Biochemist: The target is an aminoacyl carrier protein from an unclassified Streptomyces, possibly just one domain of it.

Target sequence: MPYRGSVDEIMRSVAEAVRHHSARADAPASLPDADAPLKEAGLDSLALVGLLSHLEEHFAVFFPDRMLTRETFHSVRTVAEAVRELRGEG

Starting nanobody: QVQLVESGGGLVQPGGSLRLSCAASGFTLSDYRVGWFRQDPGKEREFVAALPWSGSSAAYADSVKGRFTISRDNAKNTLYLQMNNPKPEDTAVYYCARLDPKVVDGIFIPKDYWGQGTQVTVSS

Co-folded model of the target and the binder:
């Protein structure tokens, strides 16, 4: 099965950002599952703003208002898909 | 209260340059997520460039990368867009914005503030 390195890199970076901003992070903590709901990661309001800032800085992208939704920020996978769209890789 | 006032628009030749300014009042520019957008008549506003809250990693639309630079002067509370090598397709009304999503009950609620716009016309 062909391996999409750029997709895996985005998902890994998003997973790392989610882990970094979670209410509790243990080292060496495993990365969150790609499909697990982010609300279960314990991200409070400040952490969600921090996550958005982290993603925009890391990927040099801007999330438009239409993407600032529960659907986009549901899981690592859905966030990574949004980043891919913003970078023109979709 | 919160105000954003764009200036510096006008007529520019292809291959020239133009610098747009956005004077902010009622808030400290460096504390907020800010950016530039543009709009042709009858179309939706298009993202051009933004600075995240930290101001360190600017984001650009693909169509302007390498030609436009967003920056700010914190002492003057002013946001800039340096437009180098403009093309006819860059002709638009340019808007400065403060883009403040709040988080309520685990979801982002957008709260956006816009300036009046400044016209840029790139002629041949």
């Amino acid at each position: 099965m062909p391996y999409r390195g750029s997709v895996d890199e985005i998902m890994r970076s998003v997973a790392e950002a989610v882990r970094h901003h979670s209410a509790r992070a243990d080292a060496p903590a495993s990365l969150p599952d790609a499909d697990a709901p982010l609300k279960e990661a314990g991200l409070d309001s400040l952490a969600l703003v921090g996550l958005l800032s982290h993603l925009e800085e890391h990927f040099a992208v801007f999330f438009p208002d239409r993407m600032l939704t529960r659907e986009t920020f549901h899981s690592v996978r859905t966030v990574a898909e949004a980043v891919r769209e913003l970078r023109g890789e979709g | 209260q919160v105000q954003l006032v764009e200036s510096g628009g006008g007529l520019v030749q292809p291959g020239g340059s133009l610098r747009l300014s956005c004077a902010a009042s009622g808030f400290t520019l460096s504390d907020y997520r800010v950016g530039w957008f543009r709009q042709d008549p009858g179309k939706e506003r298009e993202f051009v460039a933004a600075l995240p809250w930290s101001g360190s990693s600017a984001a650009y639309a693909d169509s302007v990368k390498g030609r436009f630079t967003i920056s700010r002067d914190n002492a003057k509370n002013t946001l800039y867009l340096q437009m180098n090598n403009p093309k006819p397709e860059d002709t638009a009304v340019y808007y400065c914005a403060r883009l403040d999503p709040k988080v309520v009950d685990g979801i982002f609620i957008p709260k956006d503030y816009w300036g009046q716009g400044t016209q840029v016309t790139v002629s041949s």

Numbering is sequential along each chain rather than by antibody convention. What is the site like?

Structural biologist: The target offers a hydrophobic patch around Leu48, Leu52, Leu68 and Phe73, a loop bearing Phe62, and the acidic Glu56, Glu57 and Asp65. The nanobody meets it with all three CDR loops and some framework. Every structure and outcome here is a computed prediction, not an experimental measurement.

Biochemist: The first nanobody variant is K102S/D112Y. What happens?

Structural biologist: Lys102 has no lasting contact, while Asp112 sits near target Asp65. The pair is predicted to boost binding and becomes the parent sequence, the baseline for comparison. Ser102 stays uninvolved, and Tyr112 rests against that aspartate, so relief of charge repulsion is a likely reason.

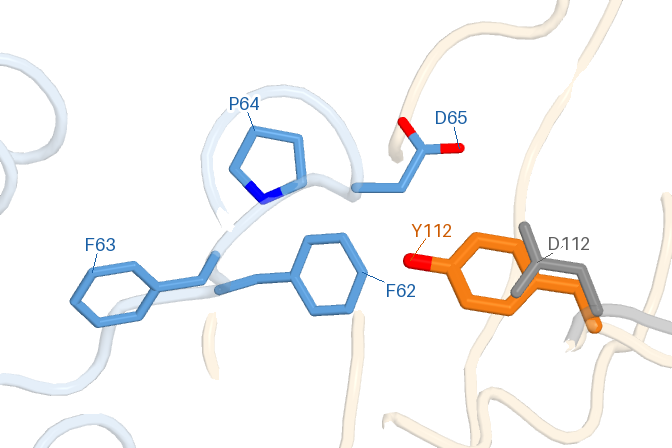
D112Y beside target Phe62 and Asp65, with the old side chain gray, the new one orange and target residues blue. Here and below, any dashes link polar atoms that lie close in one sampled model; only those that persist from model to model count as bonds in the text.

Biochemist: What about R33L/F108M?

Structural biologist: In CDR1, Arg33 forms a salt bridge with target Glu56 and contacts target Phe62 and the Phe63 backbone. Phe108, in CDR3, covers the hydrophobic patch. Replacing both is predicted to diminish binding sharply. No reliable complex emerges, so neither mutation can be singled out.

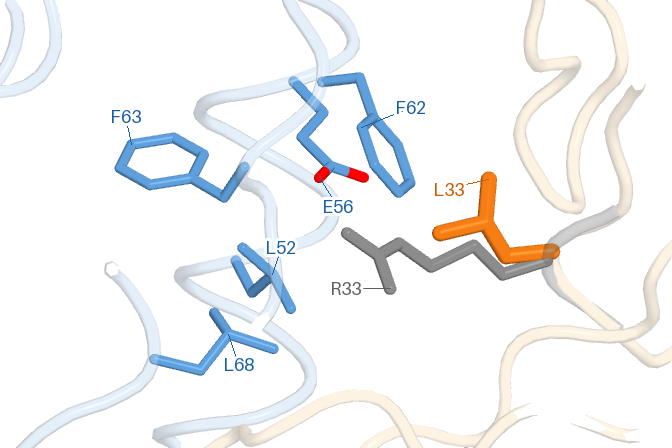
R33L overlaid on the parent's pose, near target Glu56, Phe62 and Phe63.

Biochemist: And A50M/W53N/F108Y?

Structural biologist: In CDR2, Ala50 touches target Phe62 and Trp53 touches target Ser53, while Phe108 lies on the patch. This variant is predicted to diminish binding. Tyr108 keeps the patch, Asn53 only grazes target Glu57, and Met50 reaches target Glu56. The methionine may crowd binder Arg33, which loses its loop contacts.

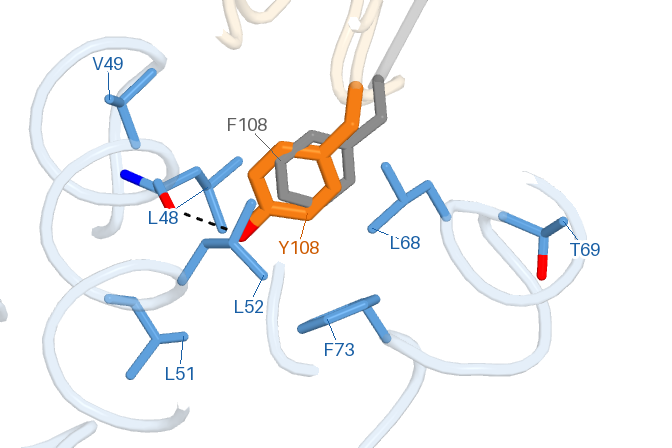
F108Y among target Leu48, Leu52, Leu68 and Phe73.

Biochemist: How does S54G/G55S fare?

Structural biologist: Ser54 hydrogen-bonds to target Glu57, and Gly55 has no stable partner. The swap is predicted to diminish binding greatly. Ser55 touches the glutamate without restoring that bond, suggesting that the hydroxyl's exact position in CDR2 matters.

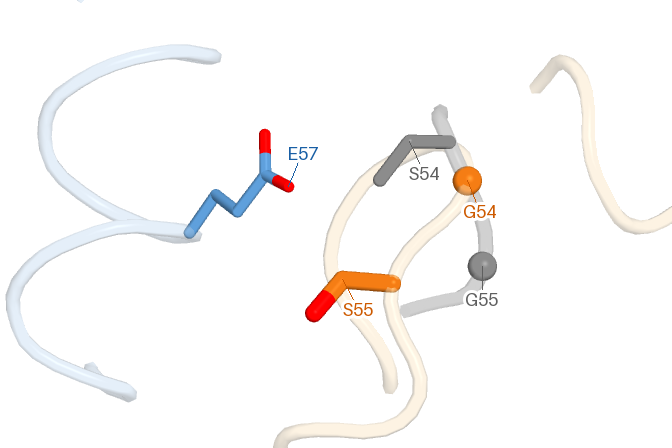
S54G/G55S beside target Glu57.

Biochemist: What does S57Y/I107L/Y112N do?

Structural biologist: Ser57 hydrogen-bonds to the backbone of target Glu57, Ile107 meets target Arg70, and Tyr112 meets target Asp65. Together the mutations are predicted to diminish binding. Leu107 and Asn112 keep those partners, but Tyr57 shifts to target Ala60, and the lost backbone bond may contribute.

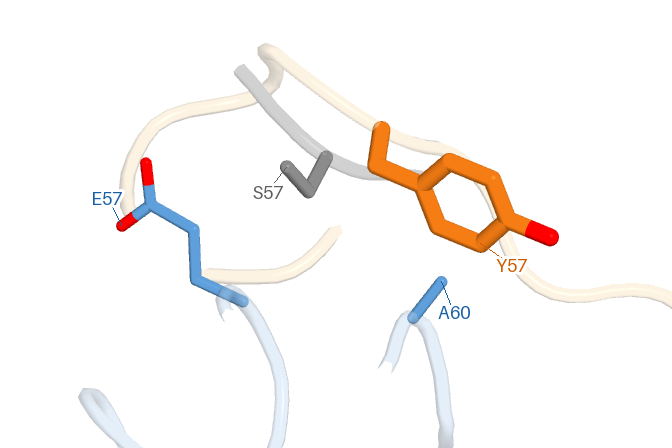
S57Y near target Glu57 and Ala60.

Biochemist: And W53P/L99R?

Structural biologist: Trp53 leans on target Ser53, and Leu99, in CDR3, on target Phe62. This combination is predicted to boost binding and becomes the parent sequence. Pro53 makes no persistent contact. Arg99 still touches target Phe62, adding a salt bridge to target Glu56 and a hydrogen bond to the target's Phe63 backbone, while binder Arg33 switches to the backbone of target Val61. Arginine plausibly suits this mix of ring, acid and backbone, though its effect isn't isolated.

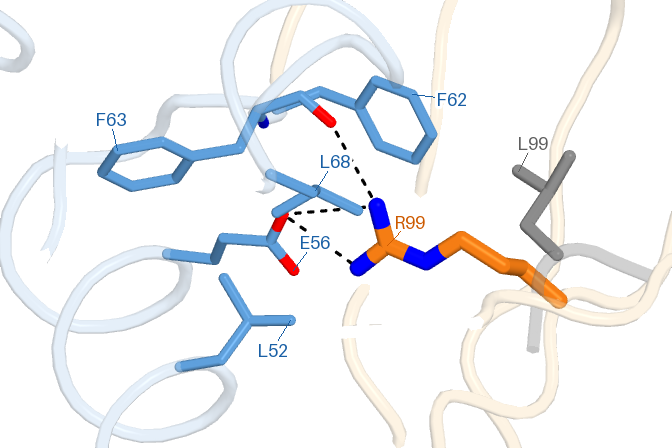
L99R beside target Glu56, Phe62 and Phe63.

Biochemist: What about P52Y/F108Y?

Structural biologist: Pro52 touches target Glu57, and Phe108 the patch. Predicted binding is essentially unchanged, so the parent stays. Tyr52 hydrogen-bonds to the backbone of target Val61, and Tyr108 to that of target Leu48. Binder Arg33 loses its loop contacts, perhaps offsetting those gains.

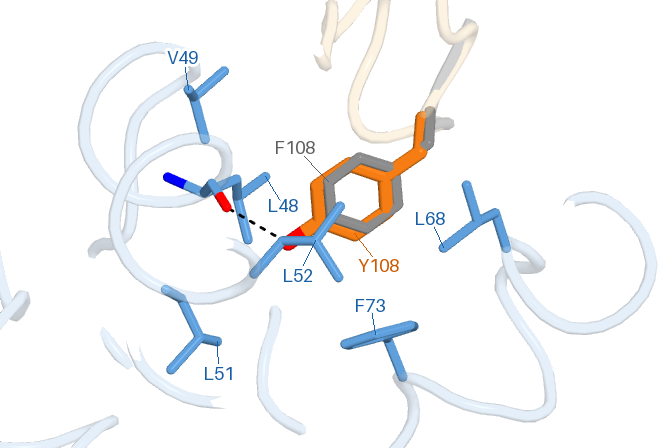
F108Y with target Leu48, Leu52, Leu68 and Phe73.

Biochemist: How about R99W/Y112L?

Structural biologist: Arg99 engages the target's Glu56, Phe62 and Phe63, and Tyr112 now hydrogen-bonds to target Asp65. The change is predicted to diminish binding severely, with no dependable docking arrangement. Neither replacement is likely to reproduce those polar interactions.

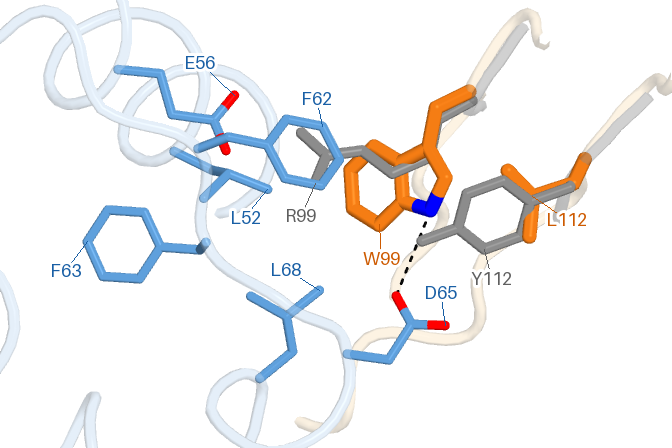
R99W/Y112L near target Glu56, Phe62 and Asp65.

Biochemist: And D105H/F108L?

Structural biologist: Asp105 bonds through its backbone to target Arg70, while Phe108 occupies the patch. Binding is predicted to stay about level, and the parent is retained. His105 preserves the bond, which needs no particular side chain. Leu108 covers the patch and target Val49, so an aromatic ring seems optional.

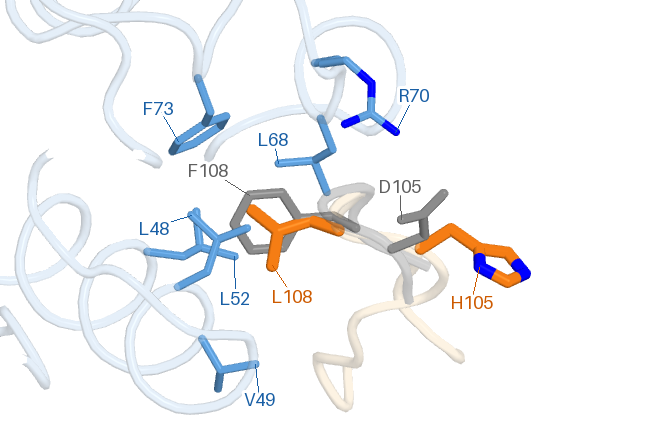
D105H/F108L with target Leu48, Leu52, Arg70 and Phe73.

Biochemist: What happens with A59F/R99K?

Structural biologist: Ala59, in CDR2, touches target Val61, and Arg99 links target Glu56 to the loop. These mutations are predicted to diminish binding steeply, leaving the binder's placement uncertain. Lysine keeps the charge but lacks arginine's broad hydrogen-bonding group. Phenylalanine might also be too bulky.

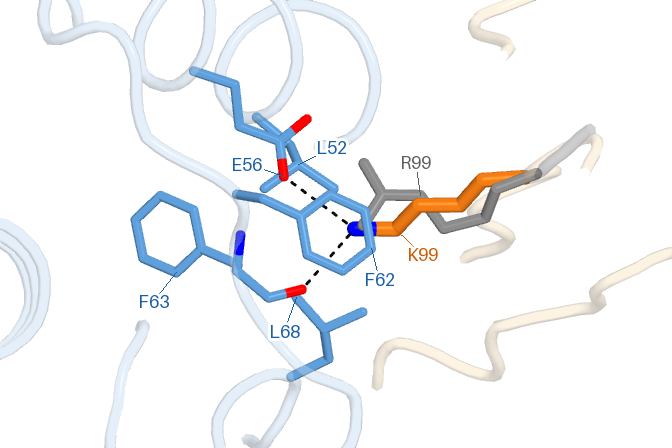
R99K near target Glu56, Phe62 and Phe63.

Biochemist: And S57A/A58S/Y112V?

Structural biologist: Ser57 bonds to the target's Glu57 backbone, Ala58 brushes target Ala60, and Tyr112 bonds to target Asp65. The trio is predicted to diminish binding strongly. Ser58 changes little, but Ala57 loses its bond, Val112 disengages, and binder Asp105 releases target Arg70. The missing hydrogen bonds probably add up.

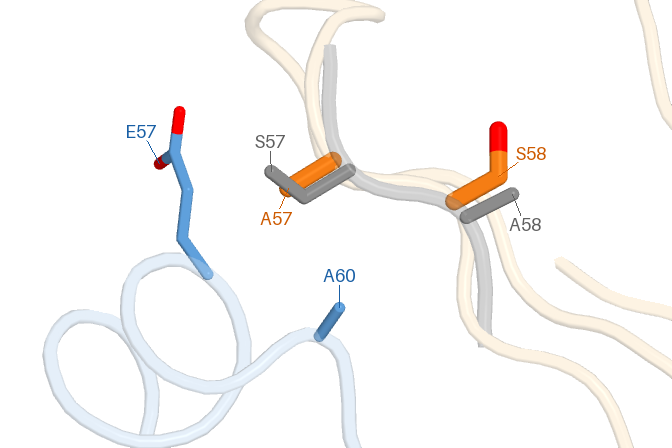
S57A/A58S beside target Glu57 and Ala60.

Biochemist: What of A59E/R99H?

Structural biologist: Ala59 adjoins target Val61, and Arg99 holds target Glu56 and the loop. Substituting both is predicted to diminish binding greatly. Glu59 meets target Phe62, while His99 merely skims the target's Asp65 and Leu68. Losing a salt bridge while adding acid near an acidic surface could explain it.

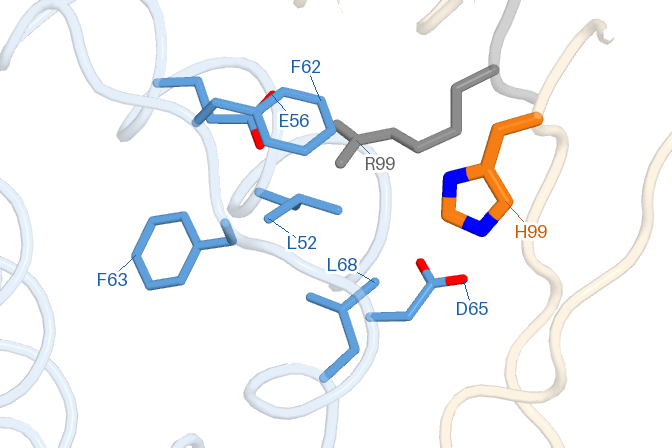
R99H among target Glu56, Phe62, Asp65 and Leu68.

Biochemist: And S54Y/R99Y?

Structural biologist: Ser54 bonds to target Glu57, and Arg99 pairs with target Glu56. The tyrosines are predicted to diminish binding sharply. Tyr54 finds no lasting partner and Tyr99 settles against target Leu68, so the likely cost is giving up those glutamate interactions.

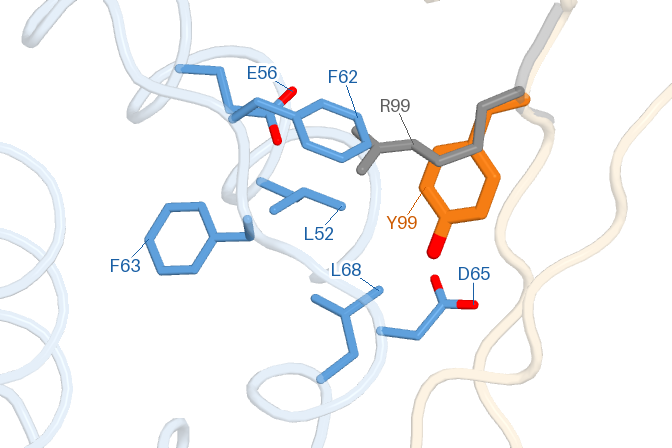
R99Y near target Glu56, Phe62 and Leu68.

Biochemist: How does S56K/F108R compare?

Structural biologist: Ser56 hydrogen-bonds to target Glu57, and Phe108 sits on the patch. This variant is predicted to diminish binding drastically and yields no trustworthy geometry. Burying a charge among leucines would be costly, as might losing the serine's bond.

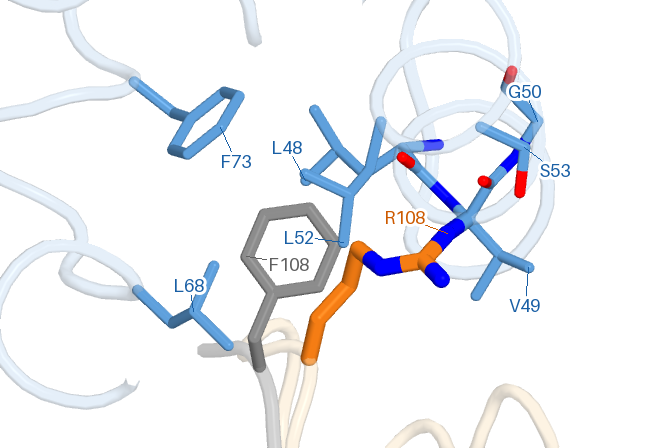
F108R among target Leu48, Leu52, Leu68 and Phe73.

Biochemist: What about P52A/P101V/P110K?

Structural biologist: These prolines touch the target's Glu57, Leu52 and Leu68, respectively. Replacing them is predicted to boost binding, giving a new parent sequence. Each position keeps its partner, while in CDR3 Val101 adds target Leu68 and Lys110 adds target Asp65. Binder Arg99 also gains a salt bridge to that aspartate, and binder Phe108 trades target Leu48 for target Thr69. Better loop fit and charge matching may both help.

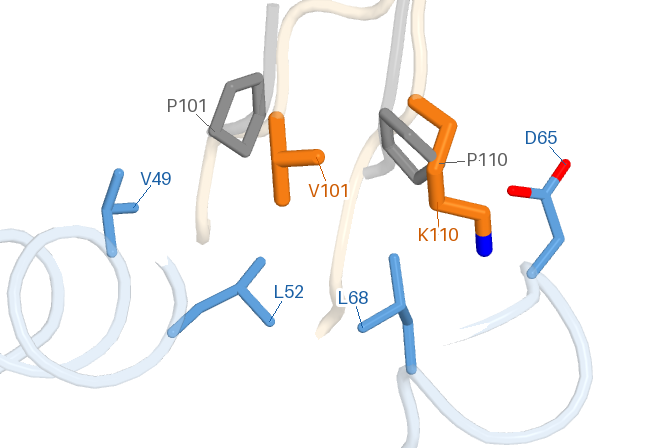
P101V/P110K beside target Leu52, Asp65 and Leu68.

Biochemist: And S102M/Y112Q?

Structural biologist: Ser102 grazes target Val49, while Tyr112 both lies against and bonds to target Asp65. The pair is predicted to diminish binding. Met102 stays peripheral, and Gln112 keeps only the hydrogen bond, hinting that the ring's packing matters.

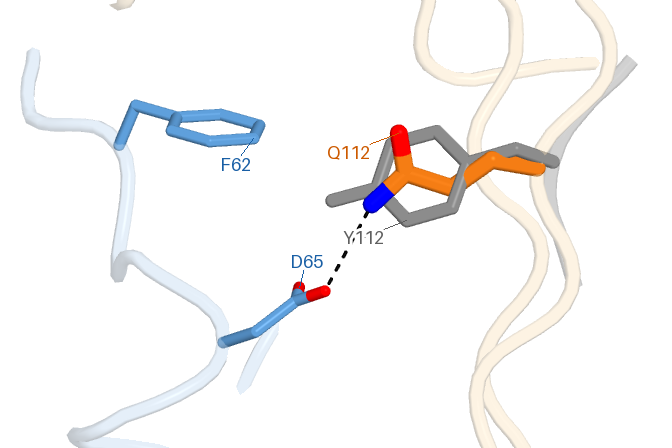
Y112Q near target Phe62 and Asp65.

Biochemist: What does A59M/R99F do?

Structural biologist: Ala59 touches the target's Val61 and Phe62, and Arg99 now bridges its Glu56 and Asp65. These mutations are predicted to diminish binding heavily. Met59 adds target Ala60 and Phe99 retains target Phe62, but the bridges vanish and binder Arg33 loses contacts. Nonpolar packing appears to be a poor substitute.

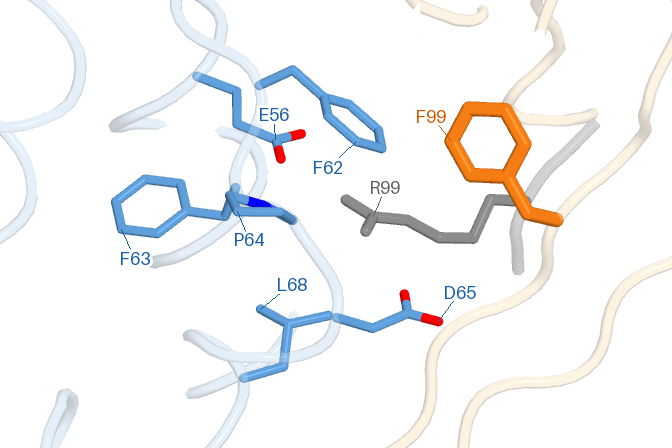
R99F among target Glu56, Phe62 and Asp65.

Biochemist: And S57L/V101I?

Structural biologist: Ser57 bonds to the target's Glu57 backbone, and Val101 touches its Leu52 and Leu68. This change is predicted to diminish binding. Ile101 keeps the same partners, whereas Leu57 loses the bond, and the binder's Arg33 and Ala50 leave target Phe62. Those losses are the likelier cause.

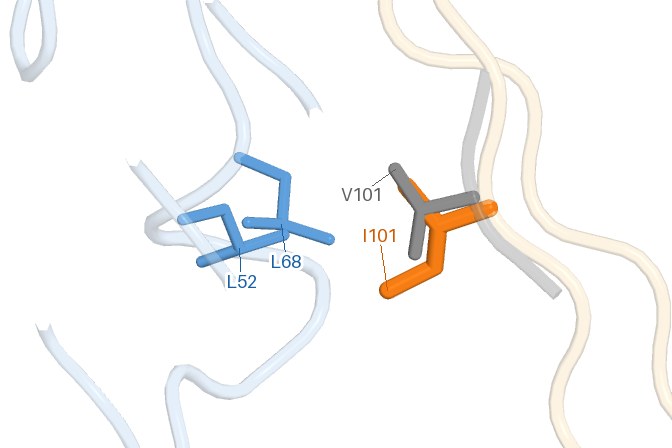
V101I beside target Leu52 and Leu68.

Biochemist: Which design comes out best overall?

Structural biologist: The one combining K102S/D112Y, W53P/L99R and P52A/P101V/P110K. Together they are predicted to boost binding greatly over the start, with a confidently modelled interface.

Final sequence: QVQLVESGGGLVQPGGSLRLSCAASGFTLSDYRVGWFRQDPGKEREFVAALAPSGSSAAYADSVKGRFTISRDNAKNTLYLQMNNPKPEDTAVYYCARRDVSVVDGIFIKKYYWGQGTQVTVSS

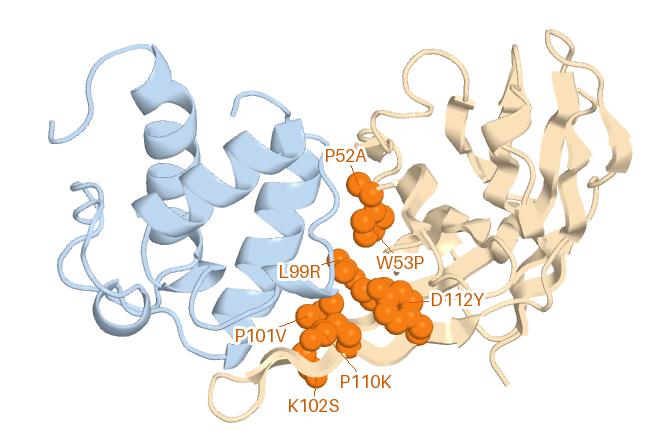
The whole final complex, with the target pale blue, the binder pale orange and side chains that differ from the start as orange spheres.

Biochemist: So what does this target want from a binder?

Structural biologist: The predictions favor arginines at binder positions 33 and 99, pairing with target Glu56 and bonding to the neighboring loop's backbone, while the binder's Phe37, Phe47, Ala50 and Ala59 surround target Phe62. They favor small hydroxyl side chains at binder positions 54, 56 and 57 for target Glu57, and Lys110 and Tyr112 beside target Asp65. For the hydrophobic surface, they favor the binder's Val101, Val103 and Phe108, with leucine or tyrosine apparently tolerated at 108.

They disfavor replacing those arginines or serines, placing acid beside target Asp65, and putting charge into the patch. Because the mutations come in groups, each single-position preference remains an inference.